User: The target is a terminase small subunit from an unclassified Caudoviricetes phage, possibly just one domain of it: MSDLQRIERGHKRAMGWMKNNPGRPMPAHIKRSLNEFHALEELRLQQQDKRALEDWERDPRPVEEKGVPPVPSGRQVVLPPHLAHGMIRALAELNARQEAANG

The starting binder is an antibody Fv: VH: EVQLVESGGGLVQPGGSLRLSCAASEFTLSNYVMSWVRQAPGKGLEWVSVIIRSRYTAYADSVKGRFTISRDSSKNTLYLQMNSLRAEDTAVYYCAREERNGGFAYWGQGTLVTVSS VL: DIQMTQPPSPLFASVGDRVTITCRASQSIISFLAWYQQKPGKAPKLLIYKAFNLQSGVPSRFSGSGSETEFTLTISSLQPDDFATYYCQQYYRPPLTFGQGTKVEIK

Structure prediction before any mutation:
Amino acid sequence: MSDLQRIERGHKRAMGWMKNNPGRPMPAHIKRSLNEFHALEELRLQQQDKRALEDWERDPRPVEEKGVPPVPSGRQVVLPPHLAHGMIRALAELNARQEAANG
Amino acid sequence: EVQLVESGGGLVQPGGSLRLSCAASEFTLSNYVMSWVRQAPGKGLEWVSVIIRSRYTAYADSVKGRFTISRDSSKNTLYLQMNSLRAEDTAVYYCAREERNGGFAYWGQGTLVTVSS
Amino acid sequence: DIQMTQPPSPLFASVGDRVTITCRASQSIISFLAWYQQKPGKAPKLLIYKAFNLQSGVPSRFSGSGSETEFTLTISSLQPDDFATYYCQQYYRPPLTFGQGTKVEIK
């Protein structure tokens, strides 16, 4: 099971737990699963923001035509050391899935 | 301790201008995402503007084109230049520091802006 | 723009009650959601960041839950100090937006 599949399965379990336990405090293992999924999503957003800004900067048109620069979210992801490689692999797999869908 | 102190509020006529200041202490303001948030009397919180790092800004649609967020690193101070003021801009204006994980953990005491004939 | 909706205010409760306040986003904000407490004449106080993480110095009776579009703030046993207005706020993308607030009042 890939790192992406593990993270996605953990997210699905967390969503199910929240649906079945409204108003209850989350157990630590549910929080961990959500934190992993959200860290992956934060990395993806960070990558998107960087690419959007680079594309805007490369556009040779005057600012009056191309508009204002895209505003990044400003979030900085701090990867837990024990998860860093897994997150990088999960992001790479997610990007490959997206590229295949667009292709 | 981290402190944010707003100043520059007051009474102004519609169409007028004001500049708000937010002096920061015990941290370097340019290292953080900073926002202005306002609250009209008896109403909820409304985000106004953000400055991210040294150059990225965004504004609520209600103030876009009229308000400008900026900062002066040498004075460790955040600014909000408010032009073409309207009655609906009447509010207490807070400056707030966003934490790395999100959320505004530090707020100033607020400064009141009243726009009235 | 992302709209944040809180149910009608006020919410009446007694000391010792379990209080749950909900917040709904008009589109997914993943977990980029904060909860604030505000008392009259004071700046808001951050309670929860990233949907379910307790801010330092906030009592453990406060907890957050939710992901995507539906979020809750829970006070497990309401204390006298907890009568206040509670706001949710998304920080997924500008423009940042707040819910309209839920005032918790004594029953």
């Amino acid at each position: 099971m890939s790192d992406l599949q593990r993270i996605e399965r953990g997210h699905k379990r967390a969503m199910g737990w929240m649906k079945n336990n409204p108003g209850r405090p989350m157990p630590a293992h549910i929080k961990r699963s959500l934190n992993e999924f959200h860290a992956l999503e934060e990395l993806r957003l960070q990558q998107q923001d960087k690419r959007a800004l680079e594309d805007w900067e490369r556009d040779p048109r005057p600012v009056e035509e191309k508009g204002v620069p895209p505003v990044p979210s400003g979030r900085q992801v701090v990867l837990p050391p024990h998860l860093a490689h897994g997150m990088i692999r999960a992001l790479a797999e997610l990007n490959a899935r997206q590229e295949a869908a667009n292709g | 301790e981290v402190q944010l102190v707003e100043s520059g509020g007051g009474l102004v006529q519609p169409g007028g201008s004001l500049r708000l200041s937010c002096a920061a202490s015990e941290f370097t303001l340019s290292n953080y995402v900073m926002s202005w948030v306002r609250q009209a009397p008896g109403k909820g919180l409304e985000w106004v503007s953000v400055i991210i790092r040294s150059r990225y800004t965004a504004y609520a649609d209600s103030v876009k084109g009229r308000f400008t967020i900026s900062r002066d690193s040498s004075k460790n101070t955040l600014y909000l230049q408010m032009n073409s003021l309207r009655a609906e801009d009447t509010a207490v204006y807070y400056c707030a520091r966003e934490e790395r994980n999100g959320g505004f953990a530090y707020w100033g005491q607020g400064t009141l802006v009243t726009v009235s004939s | 723009d992302i709209q944040m909706t809180q149910p009608p205010s006020p919410l009446f409760a007694s000391v010792g009650d379990r209080v749950t306040i909900t917040c709904r986003a008009s589109q997914s904000i993943i977990s980029f959601l904060a909860w604030y407490q505000q008392k009259p004449g004071k700046a808001p106080k951050l309670l929860i960041y990233k949907a379910f993480n307790l801010q330092s110095g906030v009592p453990s009776r406060f907890s957050g839950s939710g992901s995507e579009t539906e979020f809750t703030l829970t006070i497990s046993s309401l204390q006298p100090d907890d009568f206040a207005t509670y706001y949710c706020q998304q920080y997924y993308r500008p423009p940042l937006t707040f819910g309209q607030g839920t005032k918790v009042e004594i029953k």

Where do they meet?

Advisor: The light chain faces a helical surface of the target that includes H11, M15, L34, H38, E42 and L45, along with nearby M26. Both chains reach the target loop from V68 to R75. Numbering runs sequentially along each chain, not by an antibody scheme. Every structure here is computed, and each verdict on binding is a prediction rather than a measurement.

User: Heavy S54, in CDR-H2, has no lasting contact with the target. What does S54→T do?

Advisor: Predicted binding is essentially unchanged. Threonine makes no lasting contact either, so its extra methyl probably has nothing to engage. The starting design remains the running best.

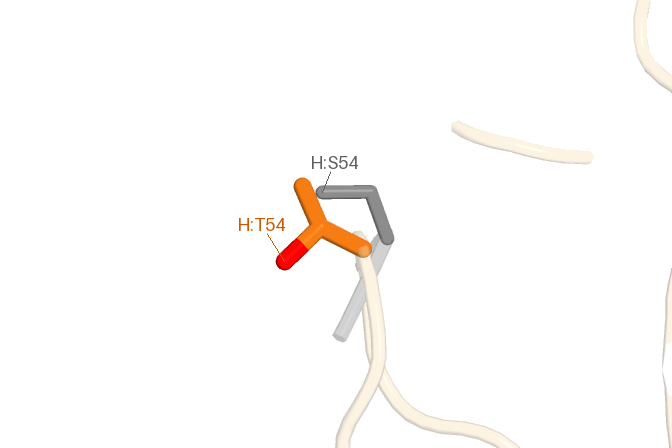
Heavy S54→T, with no target residue near enough to draw; close-ups show old side chains gray, new ones orange and target residues blue. Dashes in these pictures mark polar contacts in a single prediction; the text goes by what most predictions agree on, which may be fewer bonds.

User: Light F52, in CDR-L2, lies against target M26, K31, L34, N35 and H38, while light R93, in CDR-L3, forms a salt bridge with target D49. What about F52→S with R93→Y?

Advisor: That variant is predicted to bind far more weakly, and it has no reliable pose. Losing a broad aromatic surface and a charge pair could both matter, but this step cannot separate them.

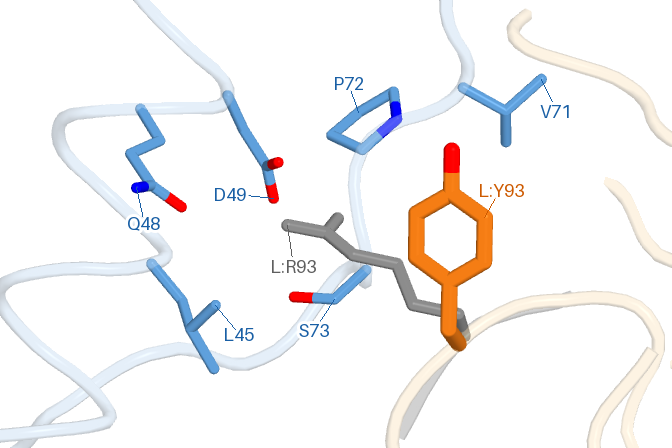
Light R93→Y, superimposed on the earlier pose, near target L45, D49 and S73.

User: Heavy E98, in CDR-H3, makes a salt bridge with target R75. Suppose it becomes E98→R?

Advisor: A weaker binder is expected. No clear placement emerges, but the likely cause is that an attraction to target R75 becomes a repulsion.

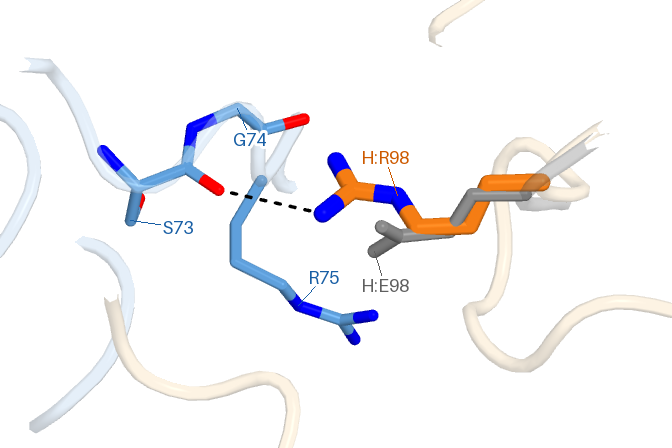
Heavy E98→R beside target S73, G74 and R75.

User: Light I30, in CDR-L1, rests on target H38 and E41, and light F52 covers the patch around target L34. How do I30→L and F52→W fare?

Advisor: The pair is predicted to bind about as tightly as the running best and is not kept. Leucine retains the same partners. Tryptophan holds target M26, K31 and L34 but gives up N35 and H38. Nearby contacts shift in both directions, so gains and losses may cancel.

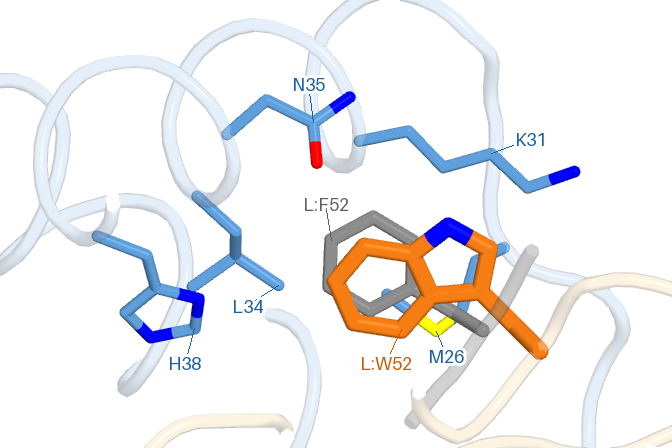
Light F52→W among target M26, K31, L34, N35 and H38.

User: Heavy T57, in CDR-H2, only grazes target V71. What comes of T57→I?

Advisor: It is predicted to bind more tightly and becomes the running best. Isoleucine still only grazes target V71, but neighboring heavy Y56 leaves target L53 and adds P70 and V71 to its contact with P72. The benefit may be indirect, through better seating of that tyrosine.

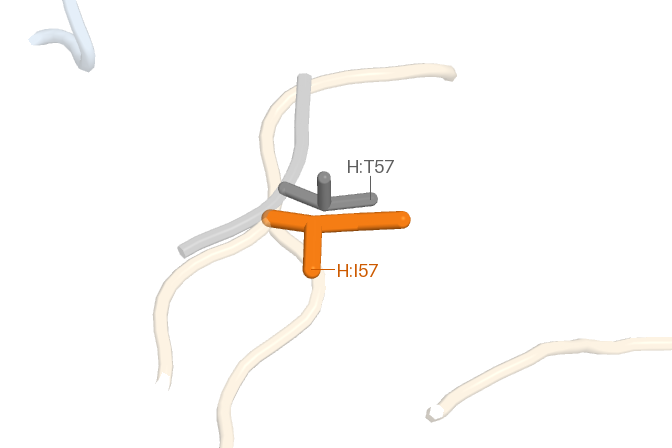
Heavy T57→I, with no target residue close enough to appear.

User: Heavy I52, in CDR-H2, brushes target V71 and P72, and light R93 now leans on target S73. What happens with I52→Y and R93→Q?

Advisor: Together they are expected to make a weaker binder. Tyrosine settles against target P72, while glutamine finds no steady partner. The lost contact with target S73 may outweigh the new packing, or tyrosine may fit poorly.

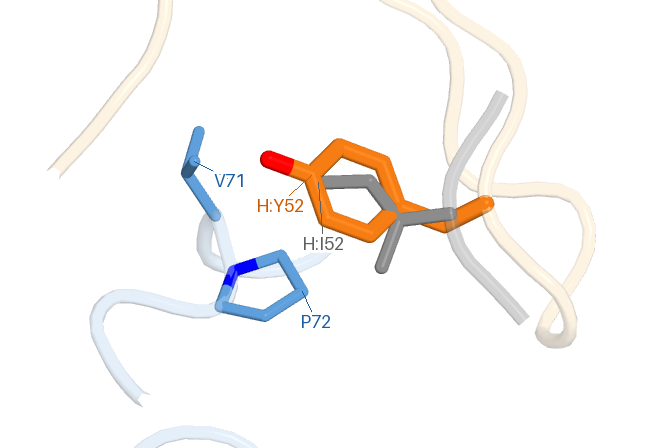
Heavy I52→Y next to target V71 and P72.

User: Light F52 currently touches target M26, K31, L34 and N35. What about F52→V alone?

Advisor: The prediction is much weaker binding, with no dependable pose. This replacement isolates the position, and it suggests that being hydrophobic is not enough. Valine is probably too small to span the patch.

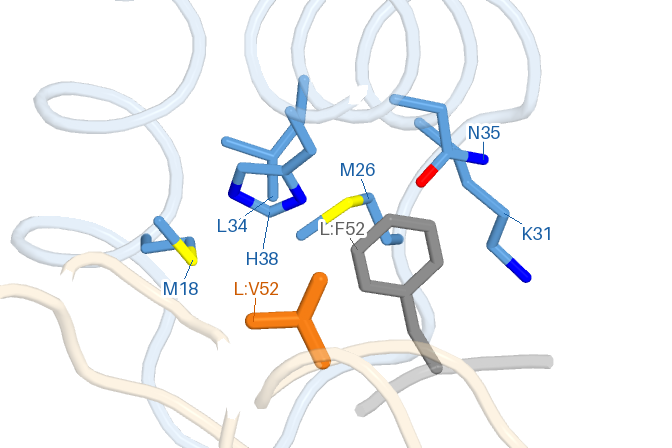
Light F52→V facing target M26, K31, L34, N35 and H38.

User: Take heavy I52, at the edge of target V71 and P72, and light R93, against target S73. What do I52→V and R93→F give?

Advisor: They are expected to give a far weaker binder. The complex cannot be modelled with confidence, so no contacts explain the drop. Trimming isoleucine seems the milder change, but neither replacement is isolated.

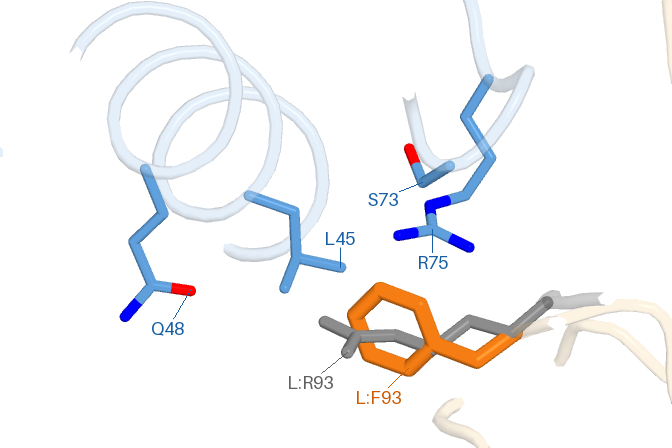
Light R93→F near target L45, Q48, S73 and R75.

User: Heavy Y56 lies along target P70, V71 and P72, and heavy R100, in CDR-H3, just reaches target R75. And with Y56→M and R100→E?

Advisor: Little change in binding is predicted, so the running best stands. Methionine keeps target V71 and P72, suggesting that a long nonpolar chain can do much of the ring's work. Glutamate forms no lasting contact, despite the positive charge of target R75.

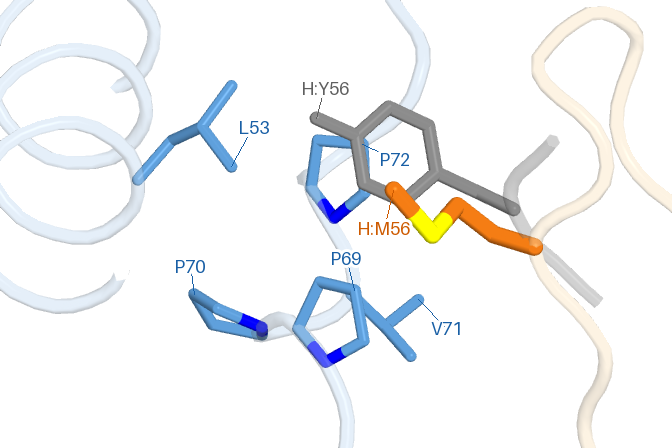
Heavy Y56→M along target P69, P70, V71 and P72.

User: Light S31, in CDR-L1, touches and hydrogen-bonds to target H38. How does S31→Y do alongside heavy I52→G, which removes the side chain skimming target V71 and P72?

Advisor: This design is predicted to bind much more weakly, and its pose is unresolved. Tyrosine might crowd target H38, and glycine might loosen CDR-H2. Either could be responsible.

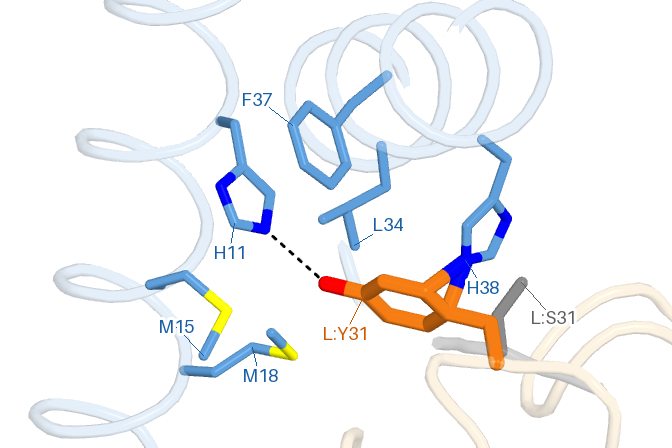
Light S31→Y near target L34, F37 and H38.

User: Light F32, in CDR-L1, sits against target E42 and L45, and heavy Y56 against target P70 to P72. What follows from F32→L and Y56→G?

Advisor: Weaker binding is predicted. Leucine makes only glancing contact with target E42 and R75, and glycine scarcely reaches target V71. Both lose packing surface, which plausibly accounts for the result.

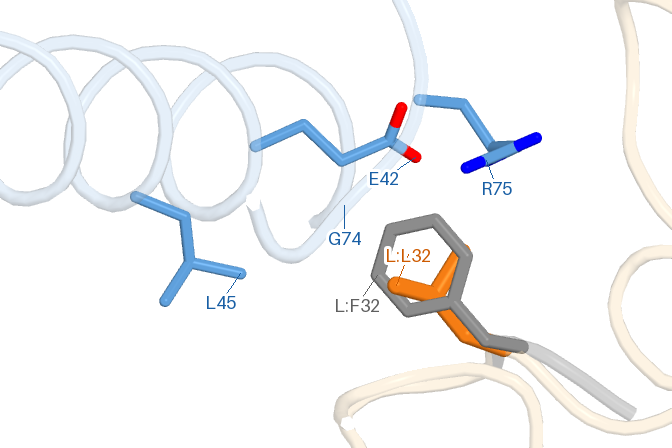
Light F32→L among target E42, L45, G74 and R75.

User: Light S31 has its hydrogen bond to target H38, and light Y92, in CDR-L3, rests on target L45. What is the effect of S31→D with Y92→L?

Advisor: The result is expected to be a far stronger binder, and both replacements enter the running best. Aspartate keeps the bond to target H38, although it sits near the like charge of target E42. Light L92 makes a backbone-to-backbone hydrogen bond with target G74. The smaller side chain may let the two loops draw together, but the credit cannot be divided between the replacements.

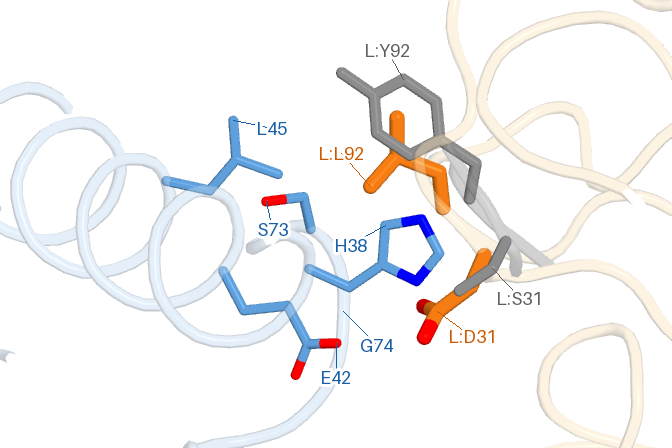
Light Y92→L and S31→D with target H38, E42, L45, S73 and G74.

User: Heavy Y56 now contacts target V71 and P72. What does Y56→R do?

Advisor: It is predicted to bind more weakly. Arginine retains only target P72, and the bond between light L92 and target G74 disappears. A charged side chain probably suits this nonpolar stretch poorly, and the disturbance seems to spread along the loop.

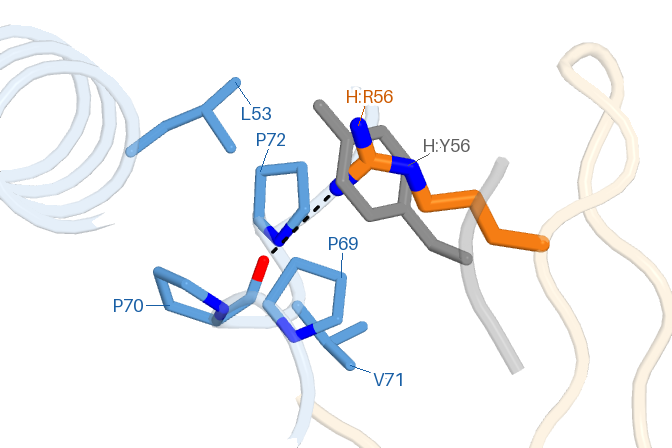
Heavy Y56→R beside target P69, P70, V71 and P72.

User: Light D31 bonds to target H38 near E42, and light F52 covers target M26, K31, L34 and N35. What about D31→Y with F52→Y?

Advisor: A much weaker binder is expected. Yet light Y31 touches target H38 and hydrogen-bonds to E42, while light Y52 keeps most of the packing and bonds to target N35 and H38. These contacts do not explain the loss. Tyrosine at light 31 features in both this variant and an earlier one predicted to be far weaker, making it a suspect, though it is never tried alone.

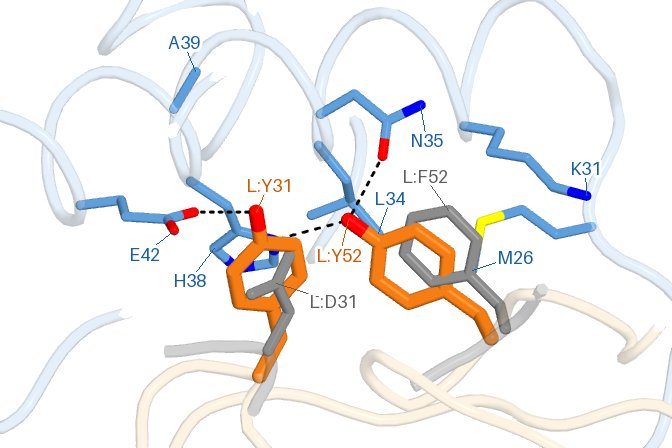
Light F52→Y and D31→Y around target L34, N35, H38 and E42.

User: Light L96, in CDR-L3, has no steady target partner. How does L96→Y fare with F52→W, on the light-chain ring that covers target M26, K31, L34 and N35?

Advisor: The combination is predicted to bind more tightly and takes over as the running best. Tryptophan holds target M26, K31 and L34 and trades N35 for H38, while tyrosine lightly touches target R75. The larger ring may fit better in this background, or tyrosine may support CDR-L3. Tryptophan's earlier pairing left predicted binding level, so it cannot take sole credit.

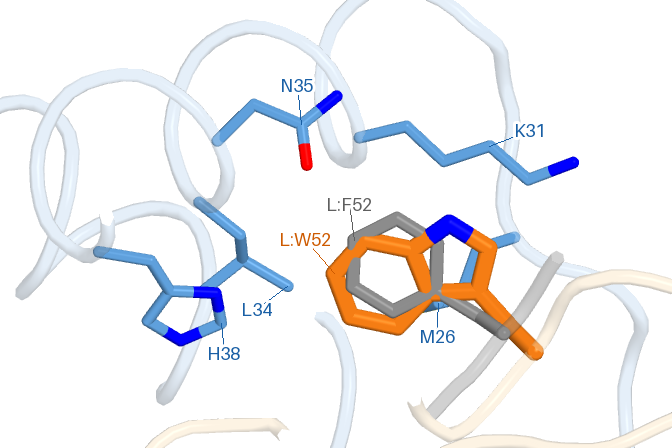
Light F52→W against target M26, K31, L34, N35 and H38.

User: Light K50, in CDR-L2, forms a salt bridge with target E42. What happens with K50→N?

Advisor: Binding is predicted to be far weaker. The antibody takes a different pose, with asparagine hydrogen-bonding to target R9 and R13. The lysine probably anchors the original arrangement, and it may also offset the neighboring negative charges of light D31 and target E42.

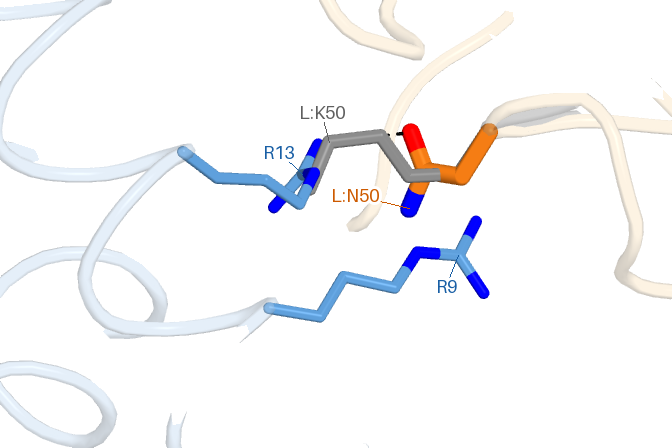
Light K50→N, with the two designs superimposed, near target R9 and R13.

User: Heavy E98 pairs with target R75, and light R93 now hydrogen-bonds to target S73. What do E98→K and R93→Y give?

Advisor: This is expected to be a much weaker binder. The pose changes, leaving lysine grazing target H38 and tyrosine on target M15 and M18. Both grips on the target loop are gone. Charge reversal at heavy 98 likely contributes, as it does with arginine.

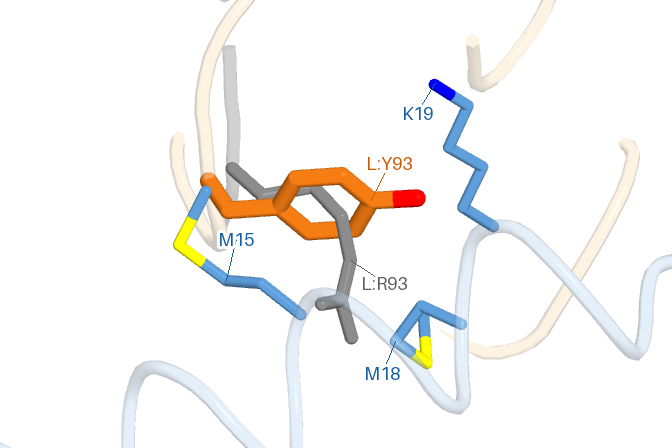
Light R93→Y, with the two designs superimposed, near target M15, M18 and K19.

User: Which design comes out best overall?

Advisor: The one carrying heavy T57→I with light S31→D, F52→W, Y92→L and L96→Y. Its interface is modelled with confidence, and it is predicted to bind far more tightly than the starting design.

Its sequence is: VH: EVQLVESGGGLVQPGGSLRLSCAASEFTLSNYVMSWVRQAPGKGLEWVSVIIRSRYIAYADSVKGRFTISRDSSKNTLYLQMNSLRAEDTAVYYCAREERNGGFAYWGQGTLVTVSS VL: DIQMTQPPSPLFASVGDRVTITCRASQSIIDFLAWYQQKPGKAPKLLIYKAWNLQSGVPSRFSGSGSETEFTLTISSLQPDDFATYYCQQYLRPPYTFGQGTKVEIK

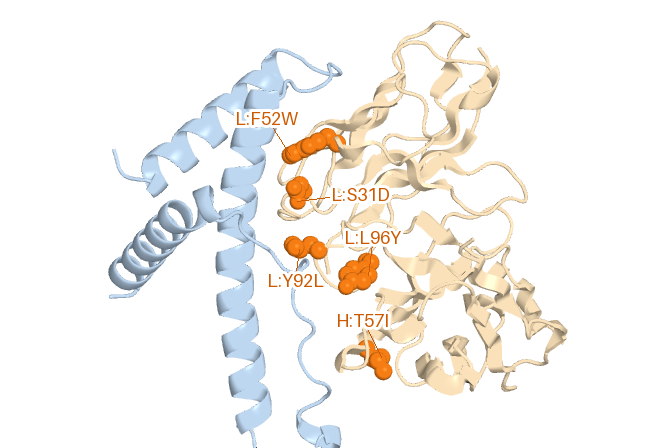
The final complex, with the target pale blue, the binder pale orange and side chains that differ from the start as orange spheres.

User: So what does this target want from a binder?

Advisor: The predictions favor opposite charges facing target E42 and R75, supplied by light K50 and heavy E98. They also favor a large aromatic residue, phenylalanine or tryptophan, at light 52 over target M26, K31 and L34.

Along the target loop, they favor a bulky, uncharged side chain at heavy 56 against V71 and P72, with isoleucine beside it at heavy 57. The best design also combines a small hydrogen-bonding residue at light 31, facing target H38, with leucine at light 92, whose backbone meets target G74. Light F32, light R93 and heavy I52 look worth keeping, though they are only ever replaced alongside another residue.

The predictions argue against removing the charge at light 50, reversing it at heavy 98, shrinking light 52 or placing arginine at heavy 56. More tentatively, they argue against tyrosine at light 31.